Engineer: The target is nitrate reductase from Cyanobacteriota, possibly a single domain of it: MNLFSQSRPKPNLAALQQIKTWVYDLLKLDPDIGISVSQLQCKEPDCPPIETVITILSQPAQQYKIHKALDDVEQVDLIRLFQTE

The starting nanobody, numbered sequentially along its chain, is: QLQLVESGGGLVQAGGSMRLSCAASGTGFILGFGWHRQAPGKQRELVARIIAGLIRYDDSVKGRFTISRDNTKNTVYLQMNSLKVEDTAVYYCAAIWVDASSYKPEPPYWGQGTQVTVSS

The predicted pose of the binder on its target:
Amino acid sequence: MNLFSQSRPKPNLAALQQIKTWVYDLLKLDPDIGISVSQLQCKEPDCPPIETVITILSQPAQQYKIHKALDDVEQVDLIRLFQTE
Amino acid sequence: QLQLVESGGGLVQAGGSMRLSCAASGTGFILGFGWHRQAPGKQRELVARIIAGLIRYDDSVKGRFTISRDNTKNTVYLQMNSLKVEDTAVYYCAAIWVDASSYKPEPPYWGQGTQVTVSS
């Protein structure tokens, strides 16, 4: 009956901006390179139901996944993510 | 504390090849490495940088130089092919570092530099 019941809460804009700031600083990215941050449902087995996907719009594009809600991502998550190949 | 140990510089004829190496040791998180160079009378300039999966080259070295790293040894390499007299400089390794306690990015740690001289 309520057609709007499928909406998800929007991610905290401050948290989204914080993640972008951390990524630009950690990777020393050219400010002209865009970053997209999305929160998605994970459909894989043994995966938490929510994940954060970070896409760096370089050539070629780079994509990174963190198995946390966007609001729960910490700077150390990004550091560990980028430390590995 | 981070230590950088550079090797591989020297004298080479134009058209030749040379490989520089830089090994890092210490505590903290190394996200990447860079090679910079400083020719006499010029400012230090970026030659190549690798951070996570992102590689960047100065336009003057694209197609001739290749940066790579071995994360198991915290070592970065610069393979320099088709060397020109203009490539003569002191080459510096830099580590892109995050302090393990504060998780703040640190200023780059620099090696001592190694002279590369390309003769005609």

Analyst: All structures and effects on binding here are computed from a model's assessment of the interface, not measured.

Engineer: Will L31G in CDR1, together with I51Q in CDR2, let the binder engage the target more strongly?

Analyst: No, it is predicted to engage far less strongly. Binder L31 lies against target L26 and F82, and binder I51 against target L27 and K28. The variant cannot be placed reliably. Removing one hydrophobic side chain and making the other polar plausibly leaves this greasy patch poorly covered, though their effects cannot be separated.

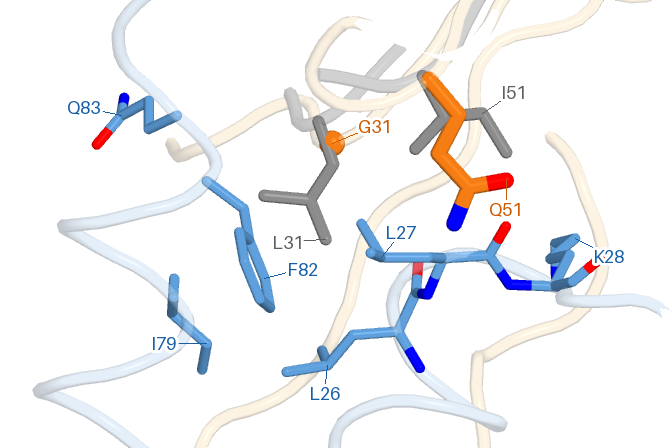
L31G and I51Q are laid onto the earlier pose near target L26, L27, K28 and F82, with old side chains gray, new ones orange and target residues blue. Throughout, dashed lines are the polar contacts of just the one model drawn; some don't hold up in repeat predictions, and the text doesn't count them.

Engineer: Does I30H in CDR1, with P105N in CDR3, leave binding unchanged?

Analyst: No, predicted binding goes down. Binder I30 only grazes target Q83, and binder P105 only brushes target L26 and Q75, yet the variant has no dependable pose. Such light contacts explain little, so either substitution may act through loop shape.

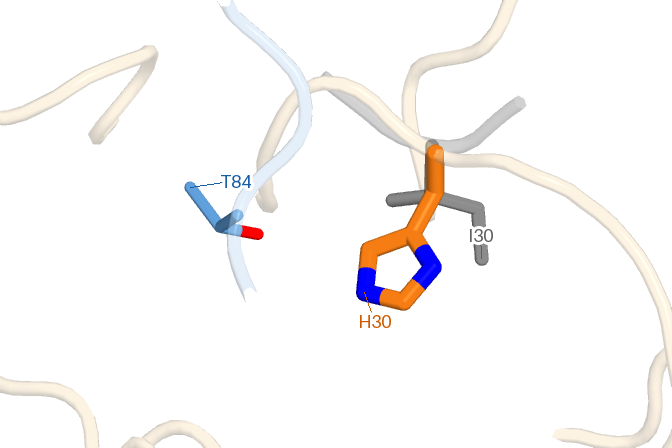
The binder's I30H is shown with target T84.

Engineer: Summarise the binding consequence of the F29W variant in CDR1.

Analyst: Essentially unaltered binding is predicted. Tryptophan rests on target I79 and Q83, as phenylalanine does. The larger ring appears to gain nothing on this helix, and the starting design remains the baseline.

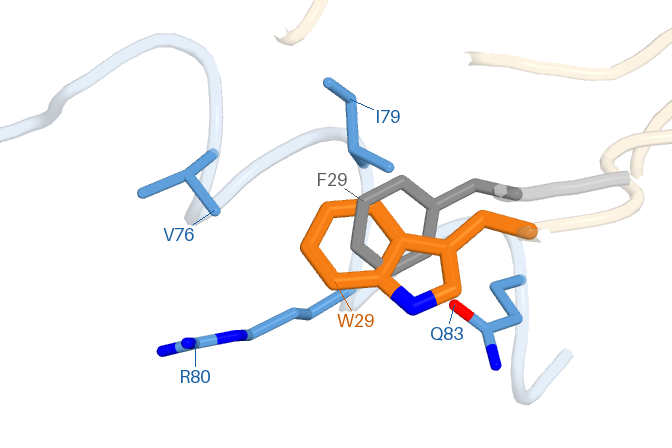
The binder's F29W is shown with target V76, I79, R80 and Q83.

Engineer: Will E106Q in CDR3 make the binder hold the target more tightly?

Analyst: Yes, a tighter hold is predicted, and E106Q joins the baseline. Neither residue makes a consistent target contact in this comparison, so the contacts do not explain the gain. Glutamine keeps roughly the same size without the negative charge, which might ease repulsion from acidic target residues such as D25.

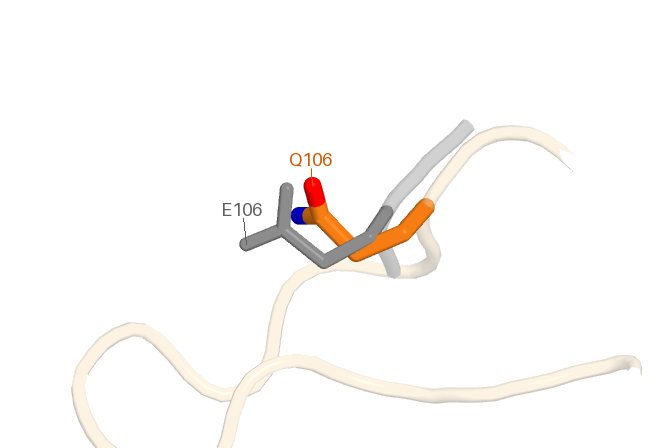
The binder's E106Q is shown with no target residue near enough to draw.

Engineer: Is binding unchanged by G28S in CDR1 plus Y103G in CDR3?

Analyst: No, modelled binding falls sharply. Binder position 28 has no lasting contact before or after. Binder Y103 covers target V76 and I79 and makes a backbone hydrogen bond with target Q75, whereas glycine merely skims Q75 and I79. Losing the ring is the likelier cause, but G28S could contribute.

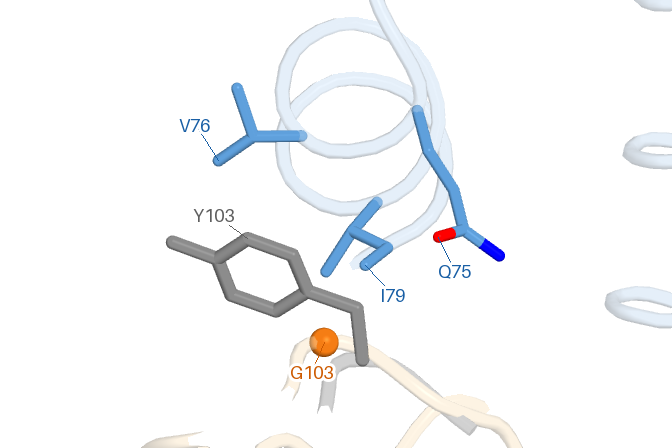
The binder's Y103G is shown with target Q75, V76 and I79.

Engineer: What is the binding consequence of Y103F with P105A, both in CDR3?

Analyst: Reduced binding is predicted. Phenylalanine preserves the packing on target V76 and I79 and the backbone hydrogen bond with Q75. Binder P105 lightly touches target D25, L26 and K28, while alanine reaches only D25. That hints at a cost from losing proline's contacts or rigidity, without isolating it.

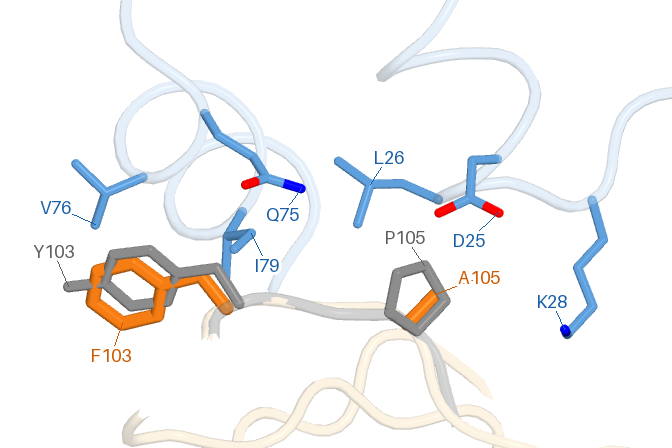
The binder's Y103F and P105A are shown with target D25, L26, K28, Q75, V76 and I79.

Engineer: Will F29I in CDR1 let the binder engage more strongly?

Analyst: No, about as strongly in the prediction, so the baseline keeps F29. Isoleucine meets the same target residues, I79 and Q83. With phenylalanine, tryptophan and isoleucine faring alike, this spot seems to accept varied hydrophobic shapes.

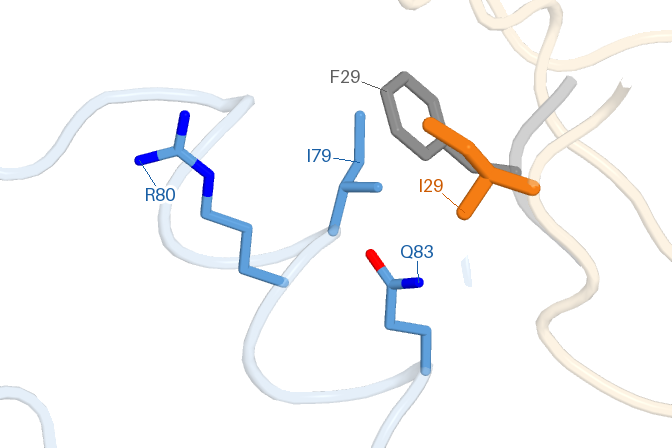
The binder's F29I is shown with target I79, R80 and Q83.

Engineer: Does V98R in CDR3 leave binding unchanged?

Analyst: No, computed binding drops steeply. Binder V98 sits against target I79, and with arginine there is no trustworthy placement of the binder. A long, charged side chain is probably hard to accommodate where a compact hydrophobic one meets the helix.

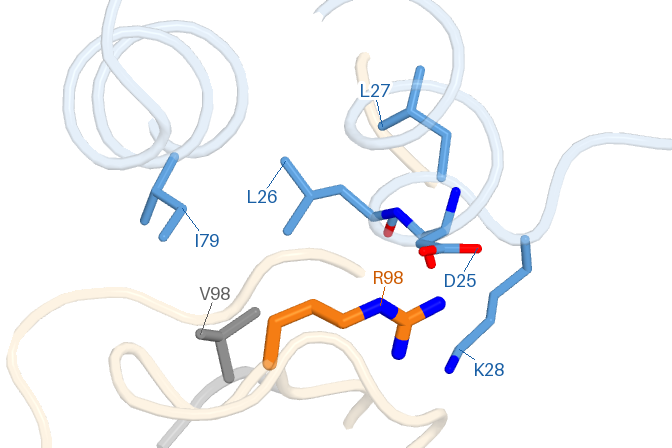
The binder's V98R is laid onto the earlier pose near target D25, L26, L27, K28 and I79.

Engineer: Summarise the effect on binding of I51F and G53N together in CDR2.

Analyst: Greatly reduced binding is predicted, with no reliable pose. In the baseline, binder I51 contacts target L27 and K28, while binder G53 uses its backbone to hydrogen bond with target Y64 and the backbone of E85. Both substitutions add bulk where the loop approaches the target closely, so either could crowd it.

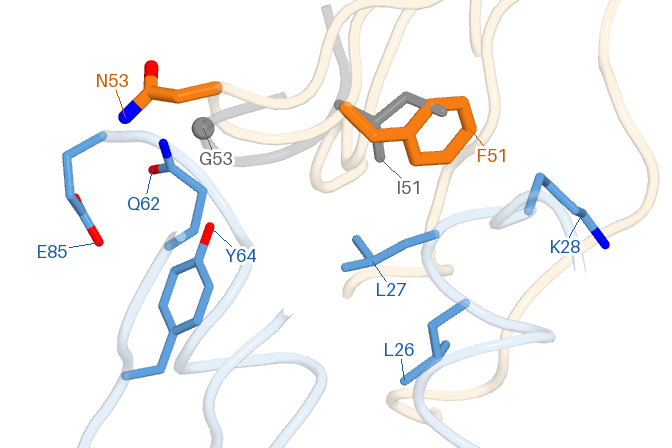
The binder's I51F and G53N are shown with target L27, K28, Q62, Y64 and E85.

Engineer: Will L31M in CDR1 strengthen the binder's grip?

Analyst: No, the predicted grip is about the same, and L31 stays. Methionine keeps target L26 and Q83 but trades F82 for I79, and binder L54 loses contact with target L27. A flexible hydrophobic chain of similar size seems to redistribute the packing without improving it.

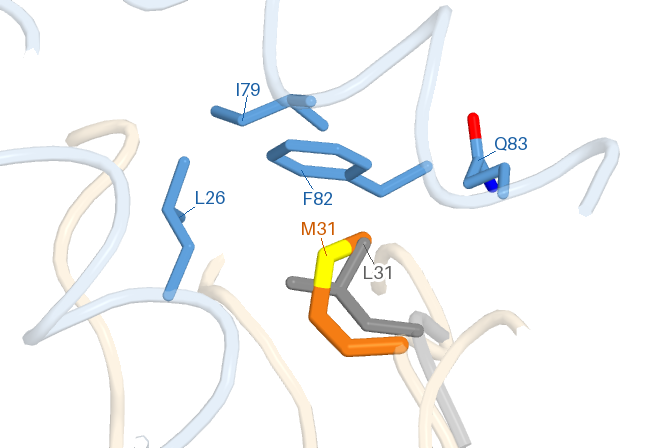
The binder's L31M is shown with target L26, I79, F82 and Q83.

Engineer: Does binding stay the same with I51V in CDR2?

Analyst: No, predicted binding goes up, and I51V joins E106Q in the baseline. Valine keeps target L27 and gives up K28. Binder R49 now lies against target K28 and gains a hydrogen bond to the L27 backbone. Binder A52 also reaches target L27, although binder L54 loses it. Trimming one carbon may let the neighbouring residues settle closer.

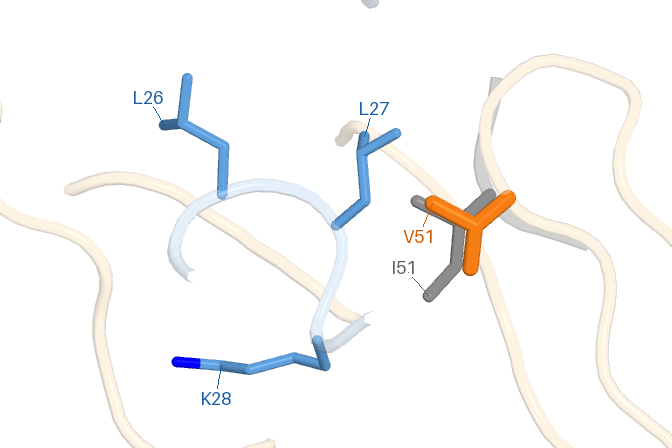
The binder's I51V is shown with target L26, L27 and K28.

Engineer: What follows for binding from V51W in CDR2 combined with I96V in CDR3?

Analyst: Much weaker binding is predicted. Binder V51 rests on target L27, and binder I96 just brushes target L26 and K28, but the variant's placement is uncertain. Tryptophan may be too large, which fits the poor result with phenylalanine and the gain with valine. Neither aromatic substitution appears alone, however.

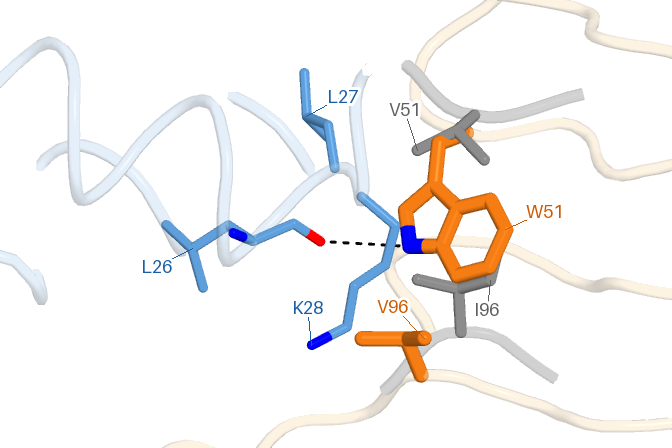
The binder's V51W and I96V are shown with target L26, L27 and K28.

Engineer: Will G53N on its own let the binder engage more strongly?

Analyst: No, less strongly according to the model. Asparagine presses against target Q62 and E85, which glycine hardly reaches in this baseline. Meanwhile binder A52 loses its packing on target L27 and its backbone hydrogen bond with target Y64. The added side chain appears to displace CDR2, costing more than its new contacts return.

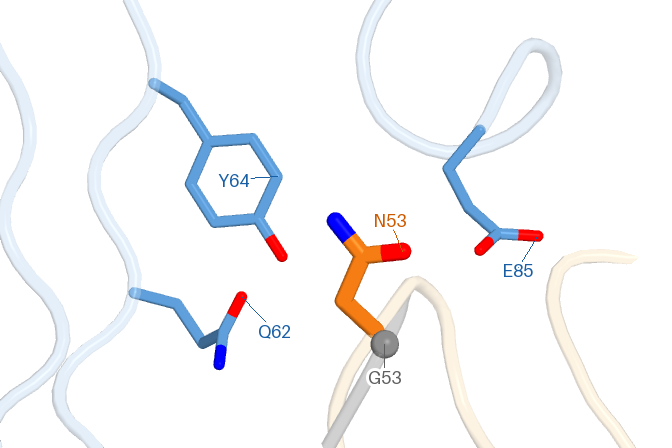
The binder's G53N is shown with target Q62, Y64 and E85.

Engineer: Does Y103F alone leave binding unchanged?

Analyst: Yes, it is roughly unchanged in the prediction, and the baseline keeps tyrosine. Both rings cover target V76 and I79, so the hydroxyl looks dispensable. This points toward P105A as the liability in the earlier pair, although the baseline has since changed.

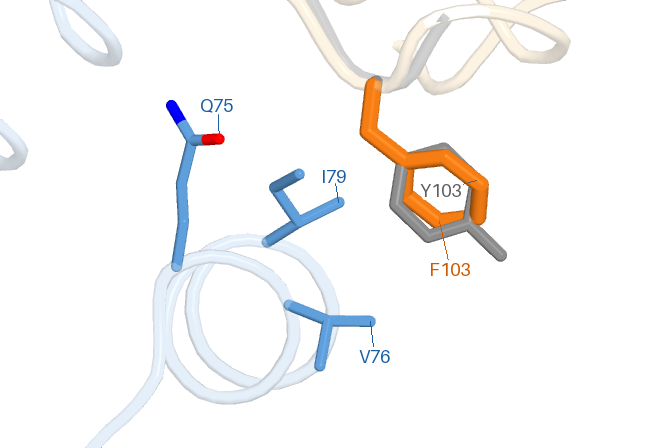
The binder's Y103F is shown with target Q75, V76 and I79.

Engineer: Summarise the binding consequence of the I30S variant in CDR1.

Analyst: Sharply reduced binding is expected. Serine itself gives up only a faint touch on target Q83, but other contacts shift. Binder L31 loses target Q83, binder R49 loses its hydrogen bond to the target L27 backbone, and binder A52 comes off L27 too. Binder Y103 gains a hydrogen bond to target Q83, and binder P105 gains target Q75 and I79, without making up the loss. I30 may support the shape of CDR1, which would also fit the decline in the variant containing I30H.

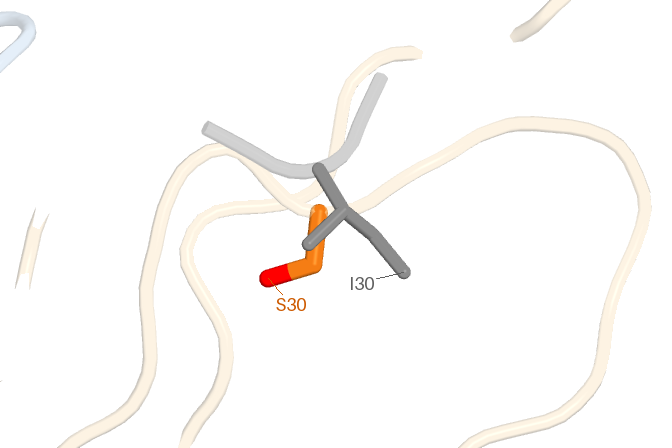
The binder's I30S is shown with no target residue near enough to draw.

Engineer: Will P105I in CDR3 give stronger engagement?

Analyst: No, predicted engagement is far weaker. In this baseline proline lies against target D25 and L26, and isoleucine does too. Elsewhere, binder L31 loses target F82, while binder R49 and A52 lose their respective hydrogen bond and packing with target L27. Proline's ring restricts the backbone and may help orient the whole binding face, consistent with the declines in variants carrying alanine or asparagine here.

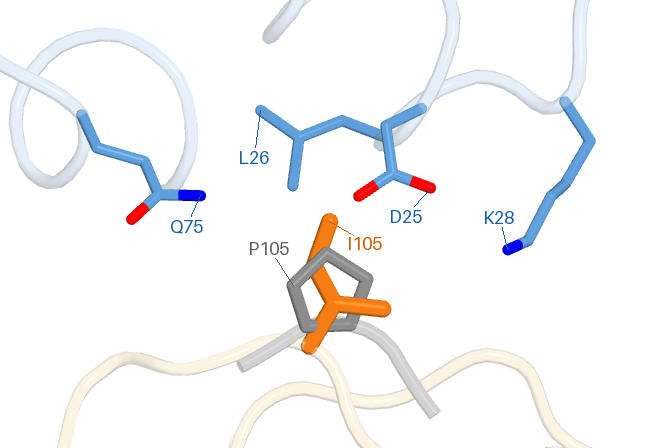
The binder's P105I is shown with target D25, L26, K28 and Q75.

Engineer: Does F29I in CDR1, paired with R56S in CDR2, leave binding unchanged?

Analyst: No, predicted binding goes up, and both substitutions enter the baseline. Binder position 29 keeps target I79 and Q83. Binder R56 forms a salt bridge with target D30, whereas serine has no persistent contact. F29I alone is about neutral on an earlier baseline, which suggests a role for R56S or the combination. The contacts do not explain the gain, though exposed salt bridges often contribute little because water competes for both charges.

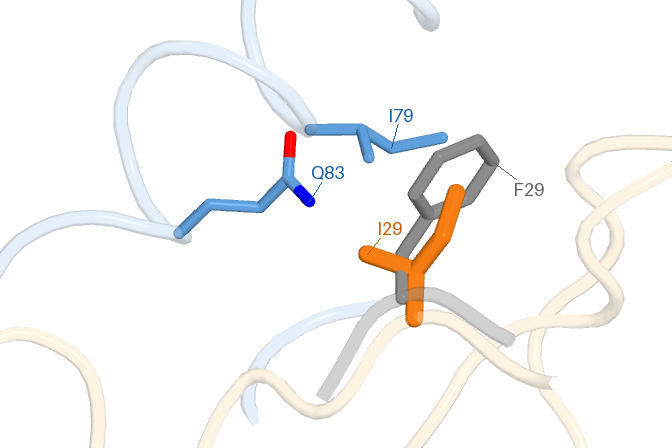
The binder's F29I is shown with target I79 and Q83.

Engineer: Which design is best overall?

Analyst: The one carrying F29I, I51V, R56S and E106Q has a confidently modelled interface and is predicted to bind far better than the start: QLQLVESGGGLVQAGGSMRLSCAASGTGIILGFGWHRQAPGKQRELVARIVAGLISYDDSVKGRFTISRDNTKNTVYLQMNSLKVEDTAVYYCAAIWVDASSYKPQPPYWGQGTQVTVSS

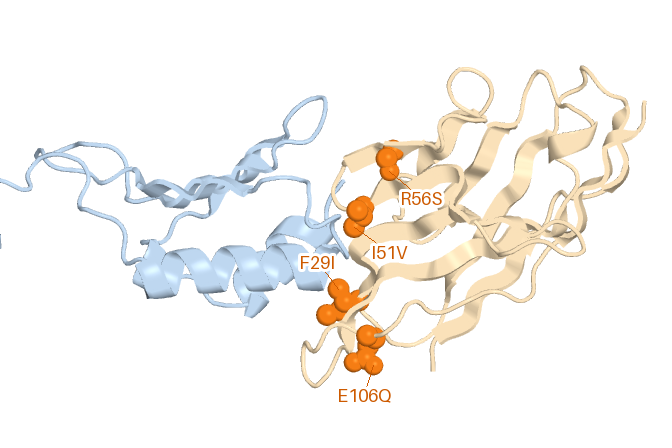
The whole final complex shows the target in pale blue and the binder in pale orange, with side chains that differ from the start as orange spheres.

Engineer: What does this target want from a binder?

Analyst: The predictions favor hydrophobic cover for the target's helical surface at L26, V76, I79 and F82. On the binder, that means isoleucine or an aromatic residue at 29, leucine or methionine at 31, compact valine at 98, and tyrosine or phenylalanine at 103.

They also favor a close-fitting CDR2 with small residues at 51 to 53. Binder V51 and A52 meet target L27, and A52 also contacts target F82 and hydrogen bonds through its backbone with target Y64. Binder R49 hydrogen bonds to the backbone of target L27 and K28, and binder L54 rests on target I56 and Q62. Neutral glutamine is preferred to glutamate at binder 106, where the final design has a backbone hydrogen bond with target K28. The salt bridge from binder 56 appears unnecessary.

Binder I30 and P105 look worth keeping, probably for loop shape. The predictions disfavor arginine at binder 98 and asparagine at 53. With less certainty, because the evidence comes from paired substitutions, they also disfavor bulky or polar residues at 51 and glycine at 31 or 103.